Client: The target is the saposin B-type domain of rabbit pulmonary surfactant-associated protein B.

Target sequence: ADDLCQECQDIVNILTKMTKEAIFQDTIRKFLEHECDVLPLKLLVPQCHHVLDVYFPLTITYFQSQINAKAICQHLGLCQPGS

Starting minibinder: MSLAEKERIAANTFKPVMREVLLQMLAKDIRRQLNGGDADNPTPEGRAGDLRDMPRIIMDSLLKLLSAAMEPLKAKMAQ

Folding the sequences together gives this model.
Amino acid sequence: ADDLCQECQDIVNILTKMTKEAIFQDTIRKFLEHECDVLPLKLLVPQCHHVLDVYFPLTITYFQSQINAKAICQHLGLCQPGS
Amino acid sequence: MSLAEKERIAANTFKPVMREVLLQMLAKDIRRQLNGGDADNPTPEGRAGDLRDMPRIIMDSLLKLLSAAMEPLKAKMAQ
Repeated sequence: ADDLCQECQDIVNILTKMTKEAIFQDTIRKFLEHECDVLPLKLLVPQCHHVLDVYFPLTITYFQSQINAKAICQHLGLCQPGS
Repeated sequence: MSLAEKERIAANTFKPVMREVLLQMLAKDIRRQLNGGDADNPTPEGRAGDLRDMPRIIMDSLLKLLSAAMEPLKAKMAQ
């Protein structure tokens, strides 16, 4: 049976769906802002926030538009190649 | 597995993926700065390189962290 294949795809699809929700995006952004704030070298904190501001929306867009659940799970060896 | 459990796995996989992407992009920005570049004034070539690398960094991180998240399930369902 391919139960692991379907479970993997379900998880990836849920992840993709979550990235479309504004509340989830805000939660993740706030988590990452905290990660910047607690950097050991505090001189990097402003640079970290700048990088976050630039790349967070691009990364979110990538998850929304470029993630293929079947391909991901095939690469992990949980789904057979092809259809 | 229940929907709630799958949602928990998805969220708990996504946070470290995003953290890793952030830290890797920050590392790239720092490296550019140390090589005499201006982090606040990137060249088109530098920015293009960052954008070109971003999909690979995202995918590598996702595959690694999702694989780890699936291991307990694989162990449970293996017979």

Consultant: All structures and binding outcomes here are computed predictions, and none has been measured.

Client: The first mutant is D29->Y. Binder D29 hydrogen-bonds to target Q47 and rests against V51. What happens?

Consultant: Predicted affinity stays about level, so the start remains the working design. The tyrosine meets target Q47, H50 and V51, but binder positions 29 and 33 lose their hydrogen bonds to Q47. The gains and losses may cancel.

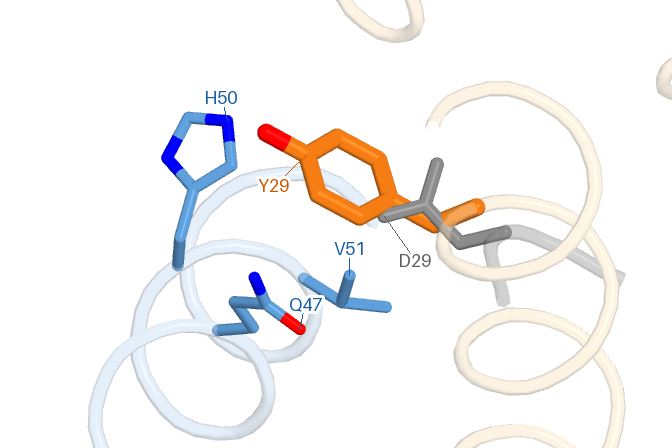
D29->Y beside target Q47, H50 and V51, with the old side chain gray, the new one orange and target residues blue. Each close-up shows one of several predicted models, with close polar atoms joined by dashes; some don't hold up in repeat predictions, and the text doesn't count them.

Client: What about M18->Q? Binder M18, in the first helix, sits among target I28, L32, F56 and T59.

Consultant: It ranks far worse and is dropped. The binder cannot be placed reliably, leaving no contacts to interpret. Putting a polar amide in a greasy patch may be costly in this particular sequence, though that is tentative.

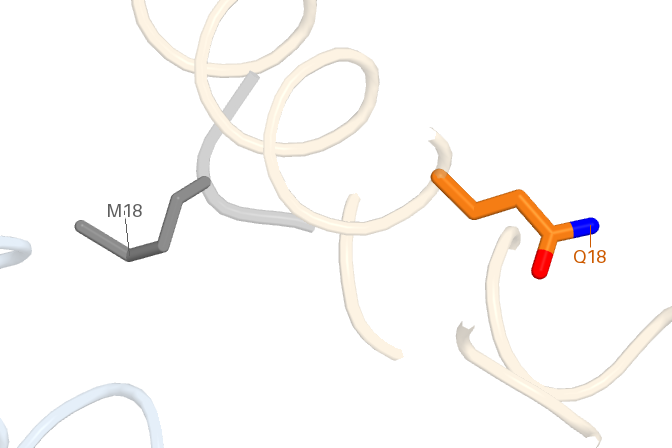
M18->Q, with the old binder overlaid on the new pose and no target residue near enough to draw.

Client: And P55->W? This proline in the binder's second helix touches target Y62.

Consultant: The ranking hardly moves, and proline stays. Tryptophan also reaches only target Y62, so its extra bulk seems to find little use.

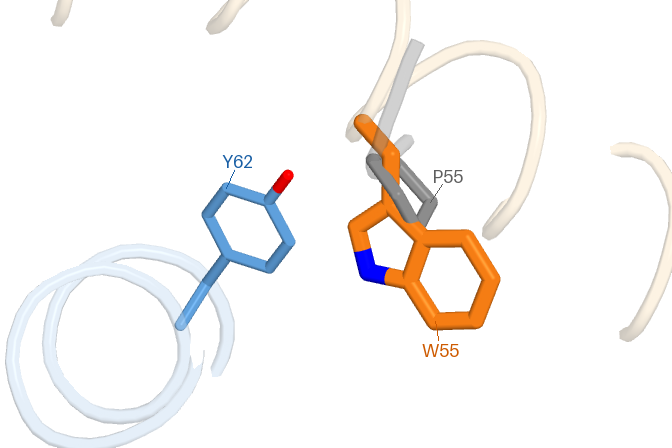
P55->W next to target Y62.

Client: Back at binder M18, against target I28, L32, F56 and T59, how does M18->W fare?

Consultant: It is predicted to weaken binding, so methionine stays. Tryptophan keeps those neighbors and adds target I60 and F63, while binder F14 loses target F24 and I60. The large ring probably competes with F14 for space.

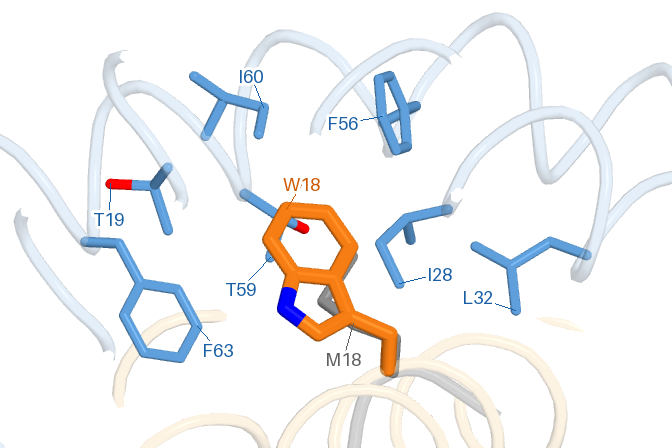
M18->W among target T19, I28, L32, F56, T59, I60 and F63.

Client: What if the binder's proline beside target Y62 becomes lysine, P55->K?

Consultant: That ranks slightly better and becomes the working design. Lysine still touches target Y62, and binder L22 picks up target C36. Lysine suits a helix better than proline, but tryptophan also removes the proline without a gain, so the cause is uncertain.

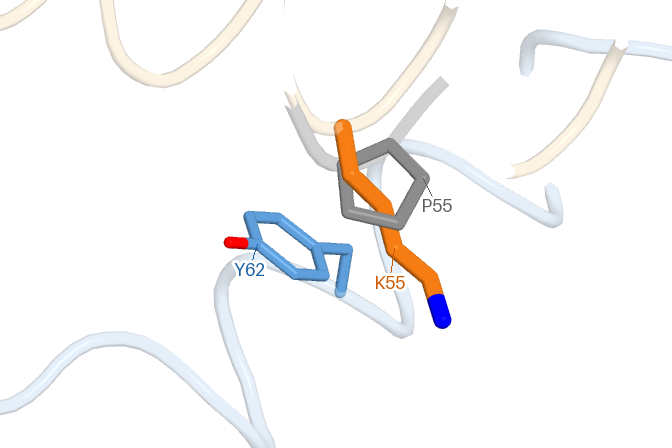
P55->K next to target Y62.

Client: Next is D40->M, at a binder loop residue that only grazes target H50.

Consultant: Predicted binding is essentially unchanged, and the mutation is left out. Methionine settles against target H50, while binder R19 loses its salt bridge to target E35, perhaps offsetting any benefit.

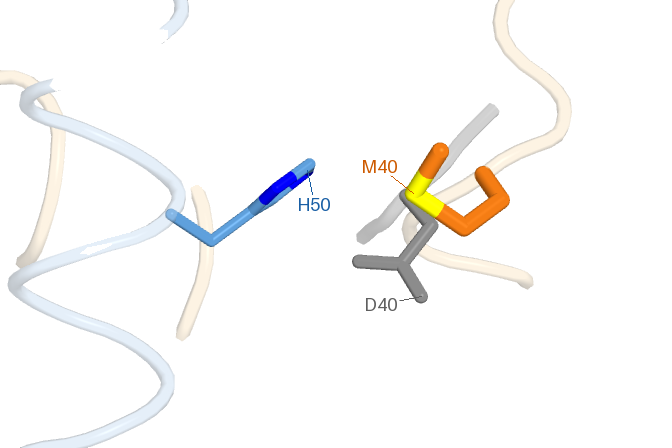
D40->M near target H50.

Client: Binder K55 lies against target Y62. What does K55->M do?

Consultant: It ranks about the same, so lysine stays. Methionine retains the contact with target Y62, which suggests that a positive charge is not essential here.

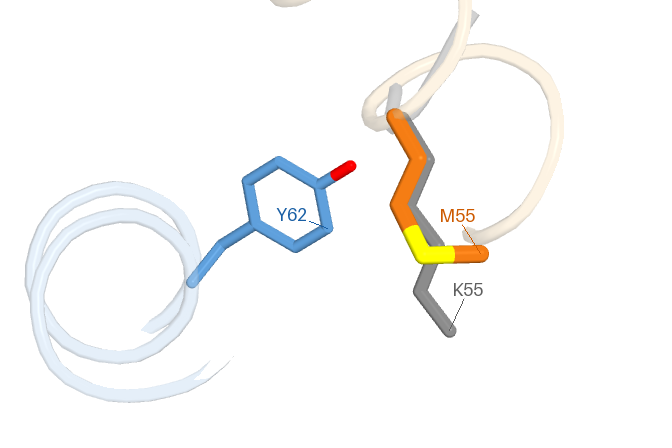
K55->M alongside target Y62.

Client: How about K15->M in the first helix, where the binder's lysine contacts target I28 and F31?

Consultant: Predicted affinity rises slightly, and M15 joins K55 in the working design. Methionine keeps both neighbors and reaches target L32, while binder A10 and A11 gain contact with the target's M18. An uncharged, flexible chain plausibly suits this hydrophobic stretch better.

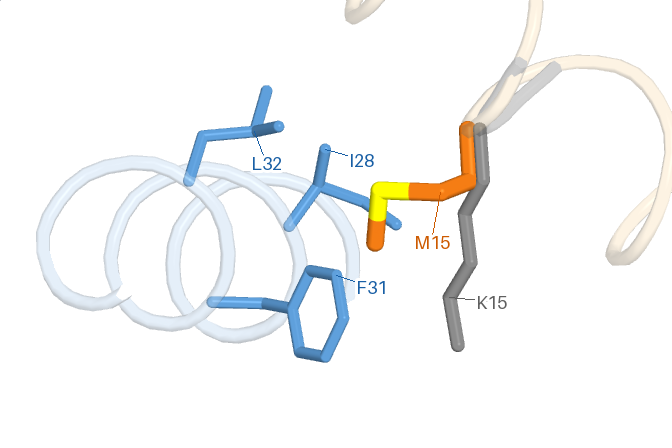
K15->M with target I28, F31 and L32.

Client: Binder Q33 hydrogen-bonds to target Q47. What comes of Q33->A?

Consultant: There is no real shift in rank, and glutamine is retained. Alanine has no consistent contact with the target, so that hydrogen bond probably contributes little.

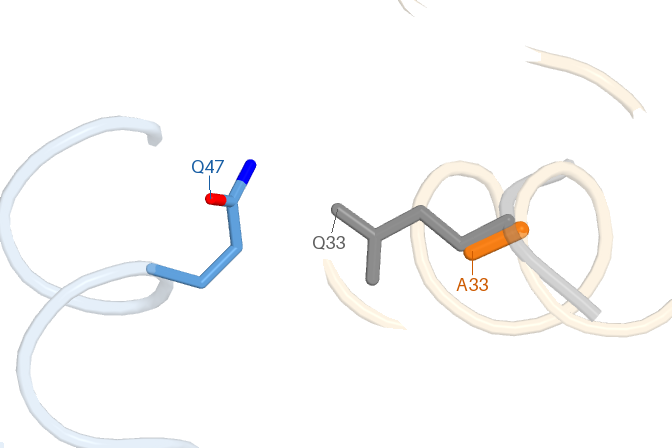
Q33->A near target Q47.

Client: Now E7->K, D29->K, G36->A and M54->F come together. Binder E7 touches target I14 and M18, binder D29 skims target Q47 and V51, the binder's loop residue G36 has no stable partner, and binder M54 meets target Y55 and L58.

Consultant: Together they leave predicted affinity about where it is, and the set is not adopted. Binder K7 keeps the same neighbors, K29 leans on target Q47, A36 stays unengaged, and F54 adds target T59. Each may be neutral, or their effects may cancel.

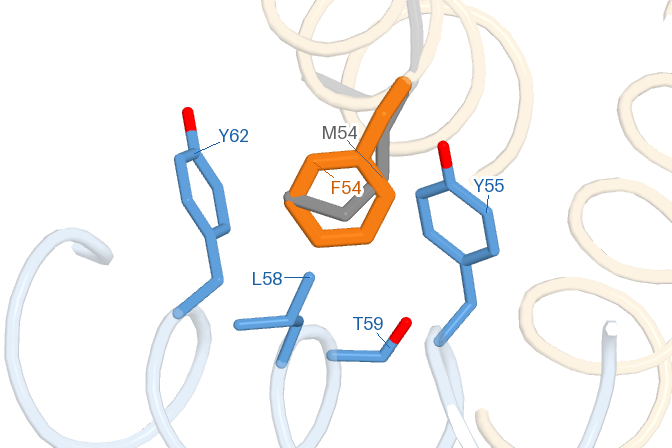
M54->F with target Y55, L58, T59 and Y62.

Client: And D50->N? Binder D50, in the second helix, now just brushes target Y55.

Consultant: It ranks level with the working design, which keeps aspartate. Asparagine's contact with target Y55 is equally faint, so the charge seems unimportant.

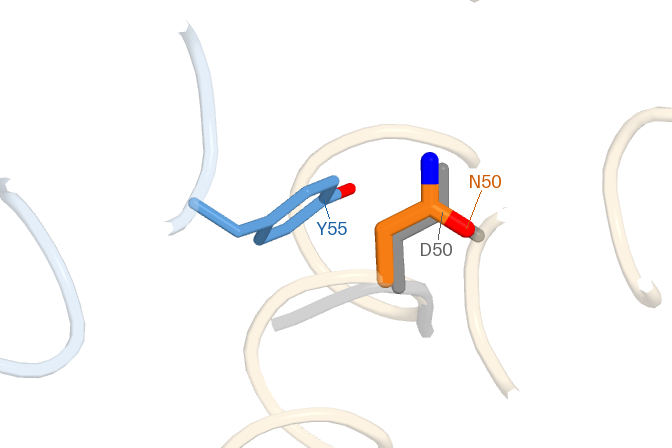
D50->N near target Y55.

Client: M18->Q comes up again, now with M15 and K55 in the binder. Here binder M18 contacts target L32, Y55, F56 and T59.

Consultant: This time predicted binding holds about steady, though methionine stays. Glutamine lies against target I28, L32 and F56 and hydrogen-bonds to T59, which may compensate for burying its amide. The earlier large loss therefore seems to depend on the surrounding sequence, in a way the contacts don't explain.

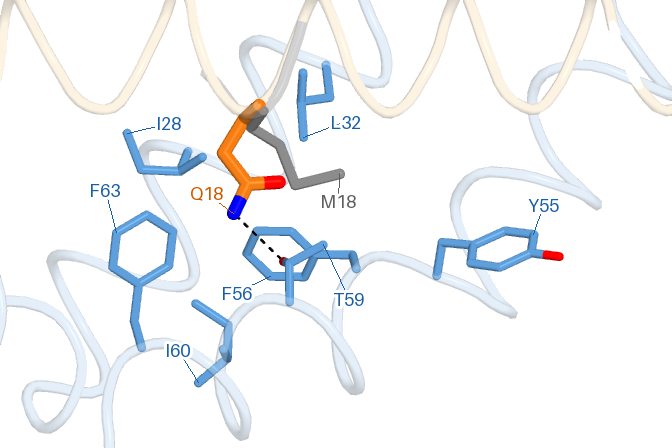
M18->Q among target I28, L32, Y55, F56, T59, I60 and F63.

Client: Another mutant combines M1->P, E7->K, D29->Y and I58->A. The backbone of binder M1 hydrogen-bonds to target E7, and the binder's own E7 touches target I14 and M18. Binder D29 grazes target Q47 and V51, while binder I58 sits against target T59, Y62 and F63.

Consultant: The combination is predicted to strengthen binding, and all four mutations enter the working design. Binder P1 rests on target E7, and binder K7 keeps target I14 and M18. Binder Y29 covers target Q47, H50 and V51, while binder A58 retains target Y62 and F63 but gives up T59. Binder L3 and K6 also gain target I14.

The smaller alanine might let the helices settle while tyrosine broadens the interface. Still, no single mutation can take the credit: D29->Y is neutral alone in the starting design, and E7->K also appears in a neutral set.

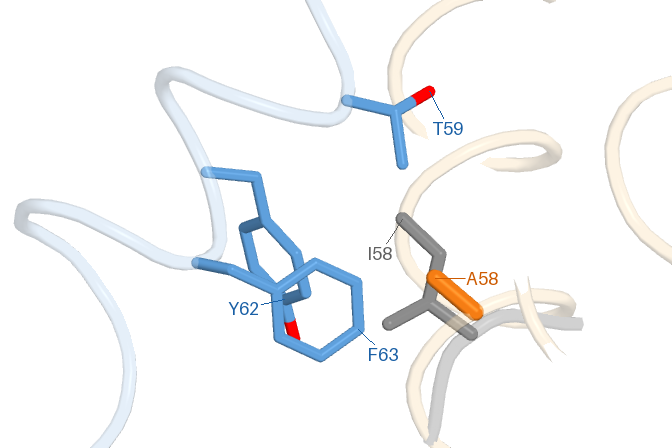
I58->A facing target T59, Y62 and F63.

Client: What about G46->Q? This glycine in the binder's second helix makes no lasting target contact.

Consultant: It ranks slightly better and is carried forward. Glutamine has no regular partner on the target either, and binder Q33 loses its hydrogen bond to target Q47, so contacts don't account for the gain. Replacing a flexible glycine may steady the helix.

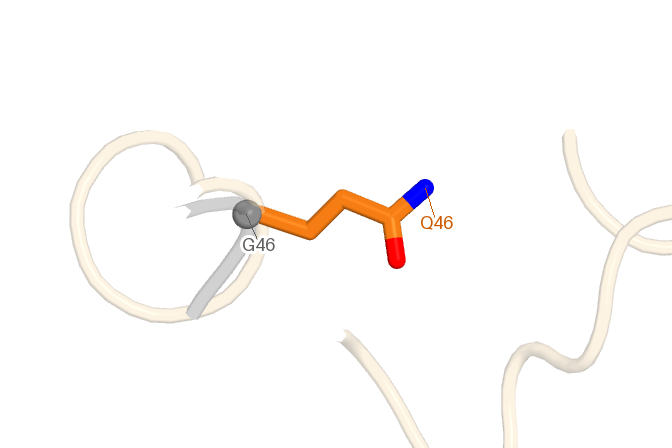
G46->Q, with no target residue close enough to show.

Client: Binder L22, in the first helix, nestles among target L32, C36, C48, V51 and L52. How does L22->V do?

Consultant: Predicted affinity barely changes, and leucine stays. Valine reaches only target L52, but binder M15 gains target L32, binder L26 gains target V51, and binder Y29 hydrogen-bonds to target Q47. These neighbors may make up for the shorter side chain.

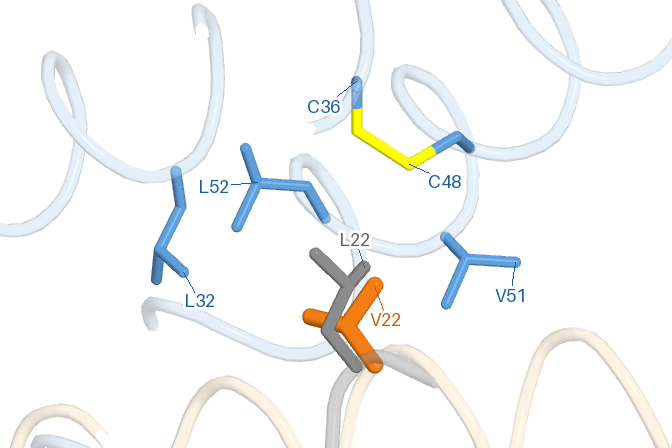
L22->V with target L32, C36, C48, V51 and L52.

Client: Which design comes out best overall?

Consultant: The one carrying M1->P, E7->K, K15->M, D29->Y, G46->Q, P55->K and I58->A. It ranks far better than the start, and its interface is predicted with confidence.

Its sequence is: PSLAEKKRIAANTFMPVMREVLLQMLAKYIRRQLNGGDADNPTPEQRAGDLRDMKRIAMDSLLKLLSAAMEPLKAKMAQ

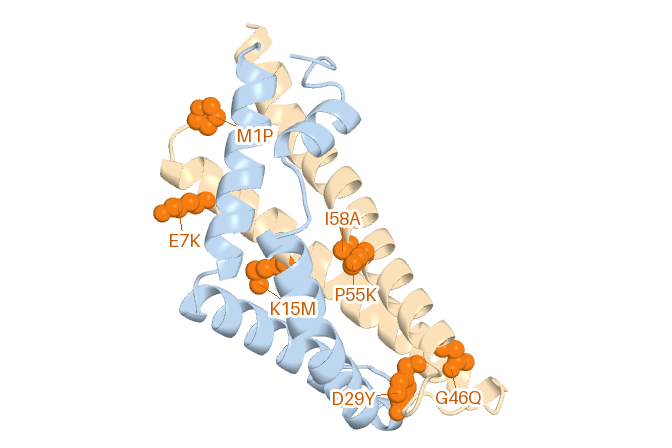
The whole final complex, with the target pale blue, the binder pale orange and side chains that differ from the start as orange spheres.

Client: So what does this target want from a binder?

Consultant: The predictions favor a broad hydrophobic face across two helices. On the first, binder F14, M15, M18 and L22 cover the surface around target I28, F31, L32, L52 and F56. On the second, binder M54, A58, M59, L62, L63 and L66 run from target Y55 past Y62 and F63 to I72 and L76. Binder K6 forms salt bridges with target E7 and D10, as binder R19 does with target E35. Many of these positions are never varied, so their importance is inferred from contacts.

Among the varied binder positions, the predictions lean toward methionine at 15, glutamine over glycine at 46, and lysine at 55, where methionine does about as well. P1, K7, Y29 and A58 are favored as a group, while 22, 33, 40 and 50 tolerate their substitutions without benefit. At binder position 18 they favor keeping a flexible hydrophobic chain, avoiding bulky tryptophan and treating polar glutamine as a risk that depends on the rest of the sequence.